# Tuning a nanobody against Transportin-1

The target is Transportin-1: MASNAIISSWLIVVFSSVPVGADMQPYVGLVLNNLVEIINRPNTPKTLLENTAITIGRLGYVCPQEVSPMLQQFIRPWCTSLRNIRDNEEKDSAFRGICMMIGVNPAGVVQDFIFFCDAVASWVSPKDDLRDMFYKILHGFKDQVGEENWQQFSEQFPPLLKERLSACYGV

The starting nanobody, numbered sequentially along its chain, is: QVQLQESGGGLVQAGGSLRLSCAASGSILGRSSSTWYRQAPGKQREWVATMLFFGYIIYASSVEGRFTLSRDNAKNTVYLQMNSLKPEDTAVYYCNLLYRFTDYWGQGTQVTVSS

Modelled complex:
Amino acid sequence: MASNAIISSWLIVVFSSVPVGADMQPYVGLVLNNLVEIINRPNTPKTLLENTAITIGRLGYVCPQEVSPMLQQFIRPWCTSLRNIRDNEEKDSAFRGICMMIGVNPAGVVQDFIFFCDAVASWVSPKDDLRDMFYKILHGFKDQVGEENWQQFSEQFPPLLKERLSACYGV
Amino acid sequence: QVQLQESGGGLVQAGGSLRLSCAASGSILGRSSSTWYRQAPGKQREWVATMLFFGYIIYASSVEGRFTLSRDNAKNTVYLQMNSLKPEDTAVYYCNLLYRFTDYWGQGTQVTVSS
Repeated sequence: MASNAIISSWLIVVFSSVPVGADMQPYVGLVLNNLVEIINRPNTPKTLLENTAITIGRLGYVCPQEVSPMLQQFIRPWCTSLRNIRDNEEKDSAFRGICMMIGVNPAGVVQDFIFFCDAVASWVSPKDDLRDMFYKILHGFKDQVGEENWQQFSEQFPPLLKERLSACYGV
Repeated sequence: QVQLQESGGGLVQAGGSLRLSCAASGSILGRSSSTWYRQAPGKQREWVATMLFFGYIIYASSVEGRFTLSRDNAKNTVYLQMNSLKPEDTAVYYCNLLYRFTDYWGQGTQVTVSS
């Protein structure tokens, strides 16, 4: 299996047409290191975990190039924290950021992709453009791994999660 | 319930090789992602390498070209072949499997690389 070809193709498919830059880079590394430590801390209050995840997501929206290298280190507690909150504007902004970070560094999410799928499925009514971002990421992964591997992967889903992803996104 | 047992650690001179094994109870290896982590004294746990369930492998840059991850589904075991070892590779190495939202961890195996 040609791992570089898979990563490159997924990156091209998901976000090849959206170049973004930001001027927050001098501060991001320090802040991000602290946020990642907090979100991985055991026994942290749920509200603090949720607010930390939202902040990381918003940082990723503004500075996706700087934040995306750390994606693997926080993506799982990020997804598990935010799947439990109702649809709202903070969740919307955070998920837009995570989609941009995945576009920059898809390798950072593949280990934990099942948790991302669960977090996407937690949305009741995402805005159309956010739904389109989810659609592109889910189909990008499915297309890259192929139908047989996708079916094996989706066997890990609880039935309700599998049904929601199929019905809402066609995967 | 899945249980993991690491083995193959030990003392080796710099430039040497070791092969770590992670044996899993149960037959979930071919449907799970396998990861090795390591932790040196006084440092945070560091990701080393991951094999996704369909065989795609990703290495940390510090070990790429020197370490090789593989698996034997018949023996329900993941292997980490570590070549050209350096003192900086000294750590406790942990095996992890992710299946159906659940992590399974081994207890770790000590690798010590002397100069």

All structures and binding outcomes here are computer predictions, not measurements.

## 1. S33I

Binder S33, in CDR1, only grazes target Q111. What happens when it becomes isoleucine?

The modelled interaction gets weaker, and the starting nanobody remains the working design. The mutant has no reliable pose, but a branched, nonpolar side chain may be a poor neighbour for the polar Q111.

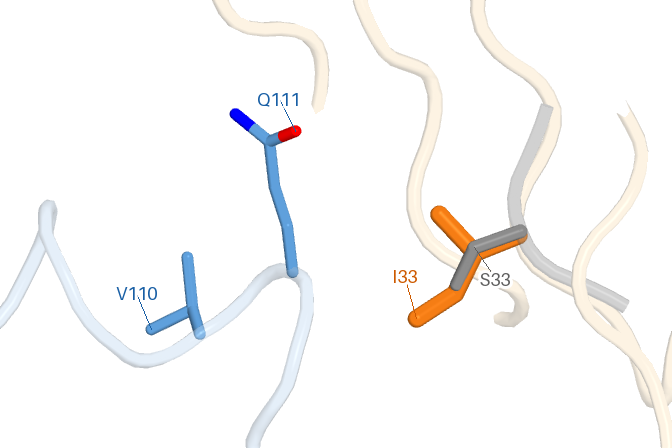
S33I beside target V110 and Q111, with the old side chain gray, the new one orange and target residues blue. Dashes in these pictures mark polar contacts in a single prediction; some don't hold up in repeat predictions, and the text doesn't count them.

## 2. F101H

In CDR3, F101 lies against target I114, F115, D118, P158 and L161. How does histidine compare?

Predicted affinity decreases sharply, and the complex cannot be placed with confidence. A more polar ring probably covers this largely hydrophobic patch poorly, with nothing else to compensate.

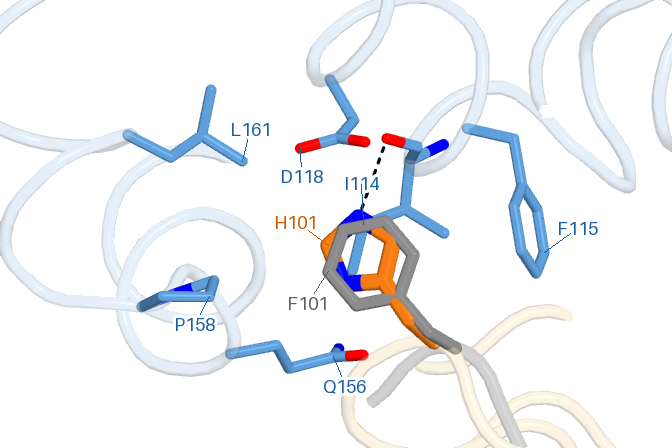
F101H with target I114, F115, D118 and P158.

## 3. F101T

What if threonine replaces F101 on that same patch?

Again the modelled interaction gets much weaker, with no dependable pose. On its own, this small side chain probably leaves target I114 and F115 uncovered.

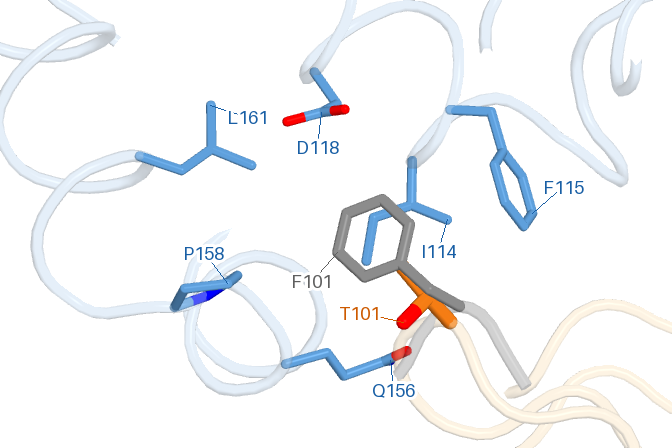
F101T with target I114, F115, P158 and L161.

## 4. L98Y

Also in CDR3, L98 touches target R76 and F115. What does tyrosine do here?

It brings a large decrease in predicted affinity and an uncertain binding mode. The ring may compete for room with binder F101, which also touches F115, or its hydroxyl may lack a partner.

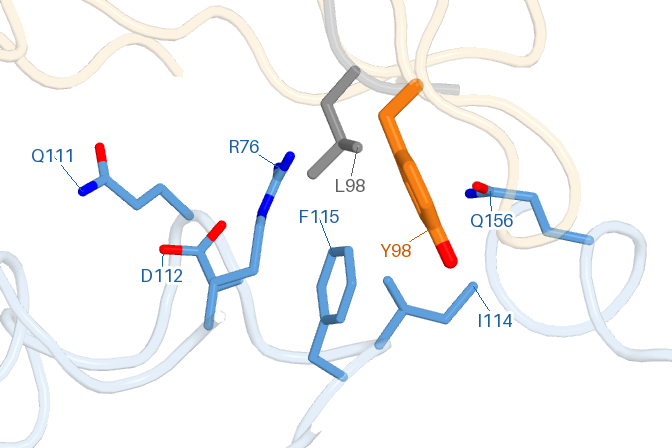
L98Y near target R76, I114 and F115.

## 5. F53V

F53, in CDR2, rests on target Q152 and F153. What follows from shrinking it to valine?

The modelled interaction gets much stronger, and this mutant becomes the working design. V53 contacts target F153 and Q156, and its backbone hydrogen-bonds to Q152. Binder F54 gains target F153 and binder I58 gains target V110, although binder R31 and Y99 lose their contacts with Q156. The smaller side chain probably lets CDR2 settle closer to the helix.

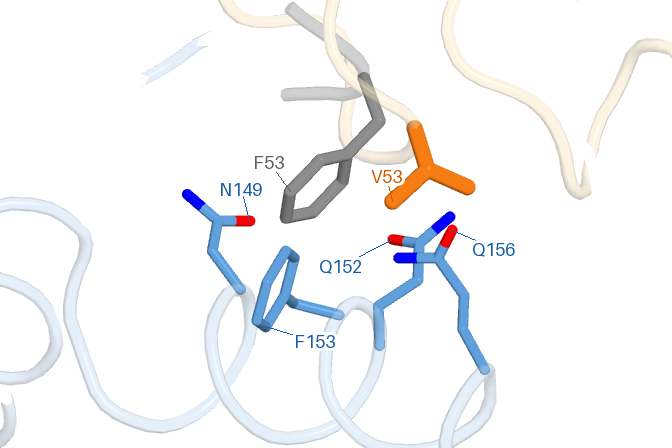
F53V with target Q152, F153 and Q156.

## 6. T50V/L98I/D103Q

T50 in CDR2 hydrogen-bonds to target Q111, while in CDR3 L98 touches target F115 and D103 forms a salt bridge with target R76. How do valine, isoleucine and glutamine fare in their places?

Predicted affinity decreases steeply, and no trustworthy pose emerges. Removing a hydroxyl and a negative charge could both be costly, but the three substitutions cannot be judged separately.

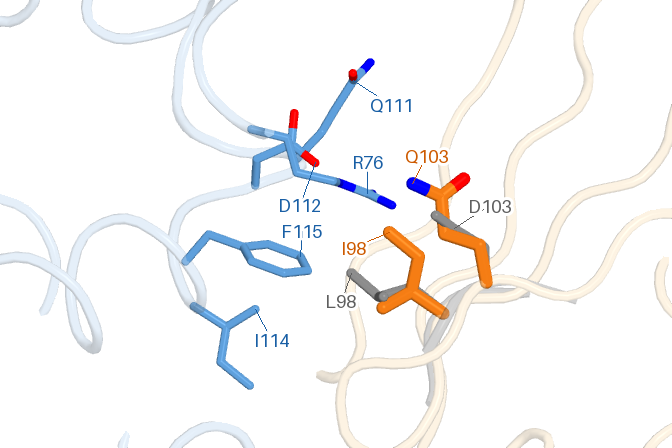
L98I and D103Q laid onto the earlier pose, near target R76 and F115.

## 7. R100Y

At this stage, R100 in CDR3 only brushes target Q156. What is the effect of tyrosine?

The modelled interaction gets far weaker. Y100 does lie against Q156, so the contacts do not explain the loss.

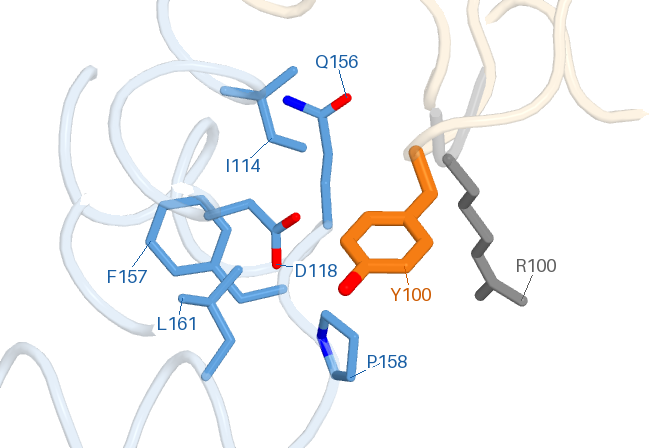
R100Y near target Q156, F157 and P158.

## 8. F54N

The ring of F54, in CDR2, meets target V145, N149, Q152 and F153. How does asparagine perform?

Predicted affinity decreases greatly, leaving the pose in doubt. A short amide probably cannot replace the ring's broad nonpolar contact with V145 and F153.

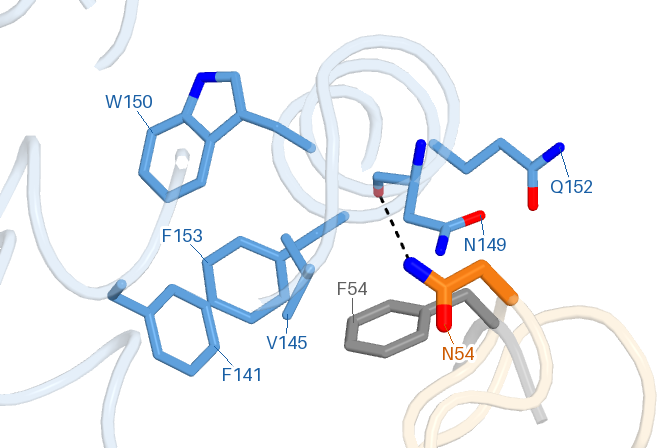
F54N with target V145, N149, Q152 and F153.

## 9. L52R

L52, in CDR2, sits against target V110. What does arginine change?

The modelled interaction gets much weaker, and the mutant finds no convincing placement. A long, charged side chain is probably a poor match for the nonpolar valine.

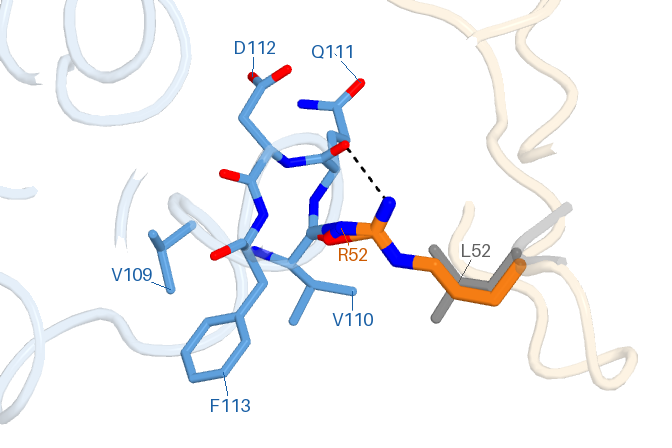
L52R near target V110 and Q111.

## 10. S33N

In the working design, S33 has no consistent contact with the target. What happens with asparagine?

Predicted affinity increases, and S33N is carried forward. N33 hydrogen-bonds to the backbone of target Q111, and the pose shifts: binder F54 reaches target F141 and binder Y56 reaches target I7, while binder V53 leaves Q156. The amide seems to offer more reach than serine and a hydrogen bond that isoleucine's side chain cannot make.

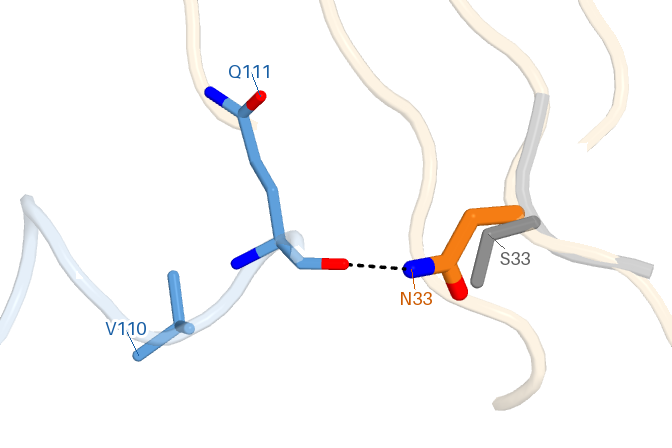
S33N beside target V110 and Q111.

## 11. T50N/L52I/R100I

T50 now touches target Q111, L52 touches target W10, and R100 lies along target Q156, hydrogen-bonding to its backbone. What comes of asparagine at 50 and isoleucine at the other two?

A large decrease in predicted affinity follows, with no reliable pose. Losing arginine's hydrogen bond may contribute, though no single substitution can be blamed.

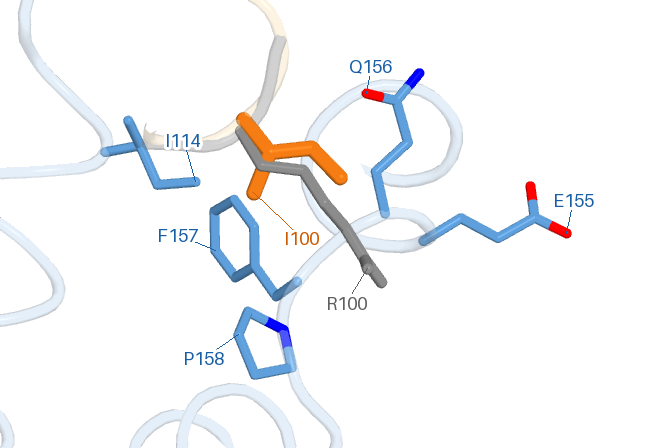
R100I near target E155, Q156 and F157.

## 12. F54N

In the shifted pose, F54 contacts target F141, V145, N149 and F153. How does asparagine fare in this setting?

Once more the modelled interaction gets far weaker and the binding mode is uncertain. Both results suggest that this mostly hydrophobic site needs a large nonpolar partner.

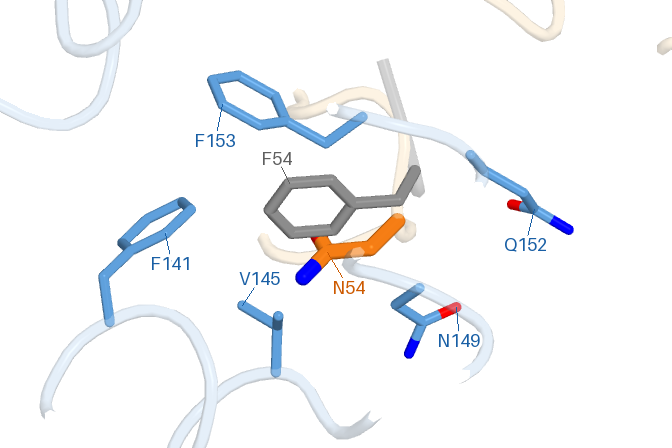
F54N with target F141, V145 and F153.

## 13. R100Y

With R100 now hydrogen-bonded to the backbone of target Q156, what does tyrosine do?

Predicted affinity again decreases sharply. Y100 still touches Q156 but lacks the hydrogen bond, and a new salt bridge from binder R31 to target E155 does not compensate. Since tyrosine also lost ground before that bond appeared, arginine's charge or flexibility may matter too.

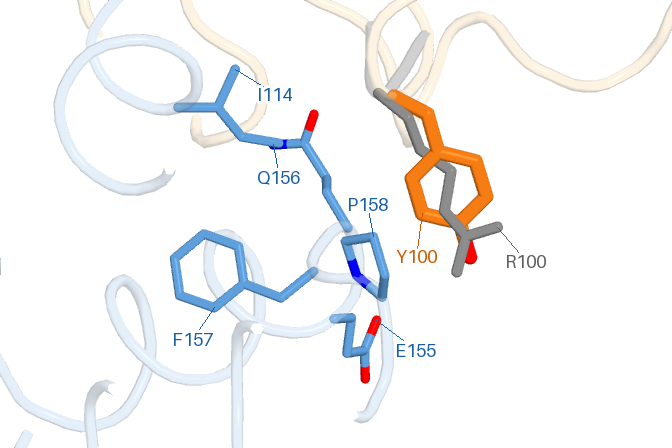
R100Y near target E155, Q156 and F157.

## 14. R31Y

R31, in CDR1, makes only glancing contact with target Q156. How does tyrosine compare?

The modelled interaction gets weaker. Y31 is just as marginal, and binder I58 loses its contact with target V110. The effect may be indirect, as the local contacts offer no explanation.

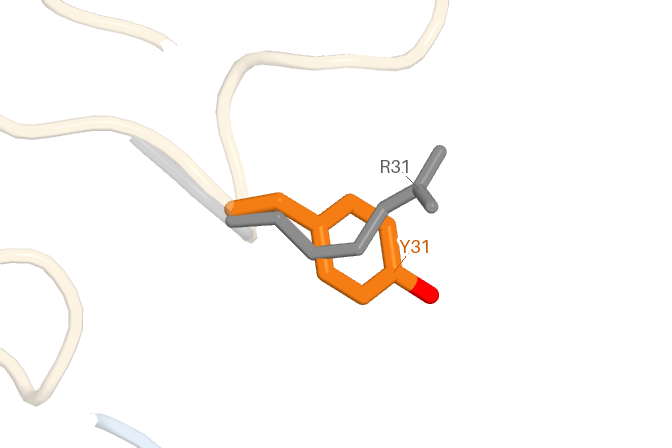
R31Y, with no target residue close enough to draw.

## 15. I58Y

I58, in CDR2, leans on target V110. What results from putting tyrosine there?

Predicted affinity decreases by a wide margin, even though Y58 still contacts V110. The contacts leave this unexplained; perhaps compact isoleucine fits the valine more snugly.

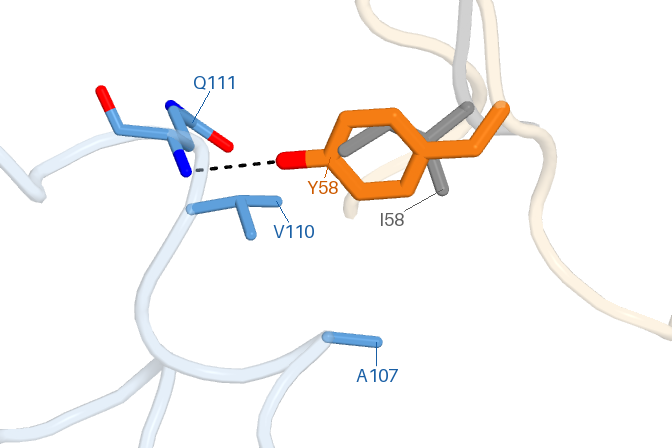
I58Y near target A107, V110 and Q111.

## 16. Y56M/L98W/F101A

Y56 in CDR2 touches target A5, I7 and V145; L98 touches target R76 and F115; F101 covers target I114, F115, D118 and P158. What happens with methionine, tryptophan and alanine, respectively?

The modelled interaction gets stronger, making this the working design. The pose shifts, and W98 lies against target I114, F115 and F157, while A101 keeps P158 and M56 only skims V110. Binder N33 trades target Q111 for hydrogen bonds to Q156, and framework Y37 bonds to target R76, though binder F54 loses target F141.

Tryptophan appears to take over the hydrophobic patch, with alanine making room. That would fit the earlier losses from removing the phenylalanine at 101 alone or adding a ring at 98 alone, but no mutant isolates any of these three substitutions.

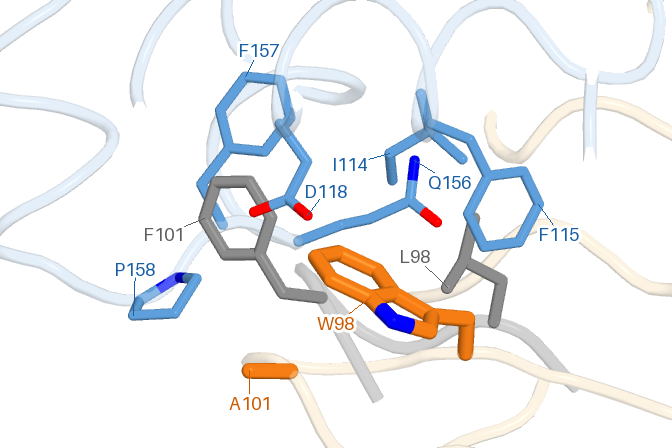
L98W and F101A with target I114, F115, F157 and P158, the old binder laid onto the new pose.

## 17. V53Y

V53 contacts target Q152, F153 and Q156, and its backbone hydrogen-bonds to Q152. What does tyrosine do in its place?

Predicted affinity decreases markedly, and no credible pose remains. Together with valine's advantage over phenylalanine, this suggests that an aromatic ring is too bulky here.

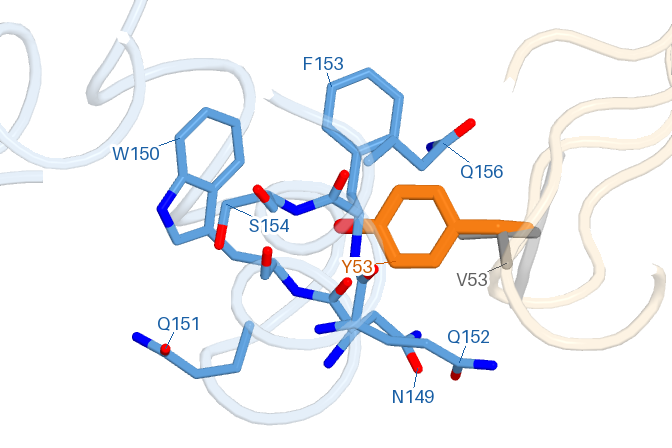
V53Y laid onto the earlier pose, near target Q152, F153 and Q156.

## 18. G30R

G30, in CDR1, scarcely reaches target Q152. What is the effect of arginine?

Predicted affinity is essentially unchanged, and the working design keeps glycine. R30 also only grazes Q152, so it probably lies at the edge of the interface.

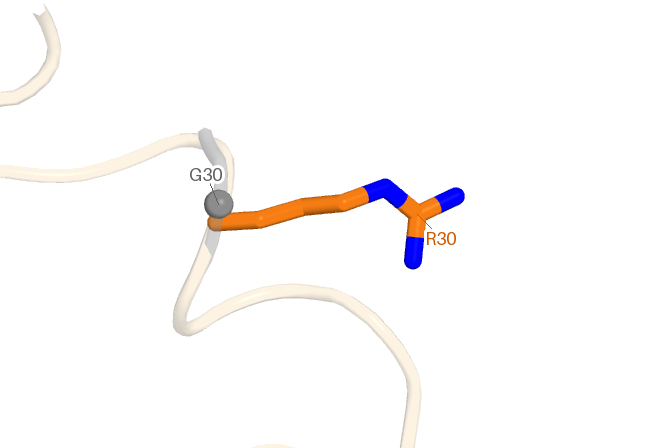
G30R, with no target residue near enough to show.

## What Transportin-1 wants from a binder

The best design carries S33N/F53V/Y56M/L98W/F101A, with a confidently modelled interface and much higher predicted affinity than the start.

Its sequence is: QVQLQESGGGLVQAGGSLRLSCAASGSILGRSNSTWYRQAPGKQREWVATMLVFGMIIYASSVEGRFTLSRDNAKNTVYLQMNSLKPEDTAVYYCNLWYRATDYWGQGTQVTVSS

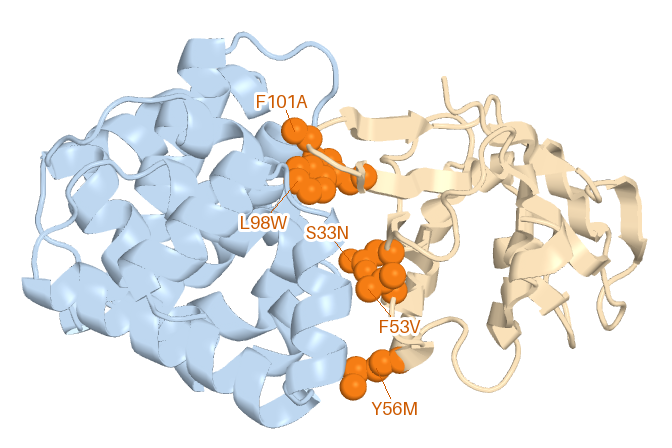
The final complex, with the target pale blue, the binder pale orange and the changed side chains as orange spheres.

The predictions favor nonpolar cover on two target patches. I114, F115 and F157 take a large aromatic side chain, here binder W98 accompanied by a small A101. V145 and F153 take the ring of binder F54, with compact V53 beside it. Nearby, binder I58 suits target V110.

Polar contacts surround these patches. Target Q156 hydrogen-bonds to binder N33 and R100, and R100 also forms a salt bridge with target E155. Target R76 pairs with the acidic binder D103 and hydrogen-bonds to binder Y37 and N96.

On the binder, the predictions argue against aromatic bulk at 53, asparagine at 54, arginine at 52, isoleucine at 33 and tyrosine at 31, 58 or 100. They favor treating 98 and 101 as a pair, since every change to either one alone weakens the modelled interaction.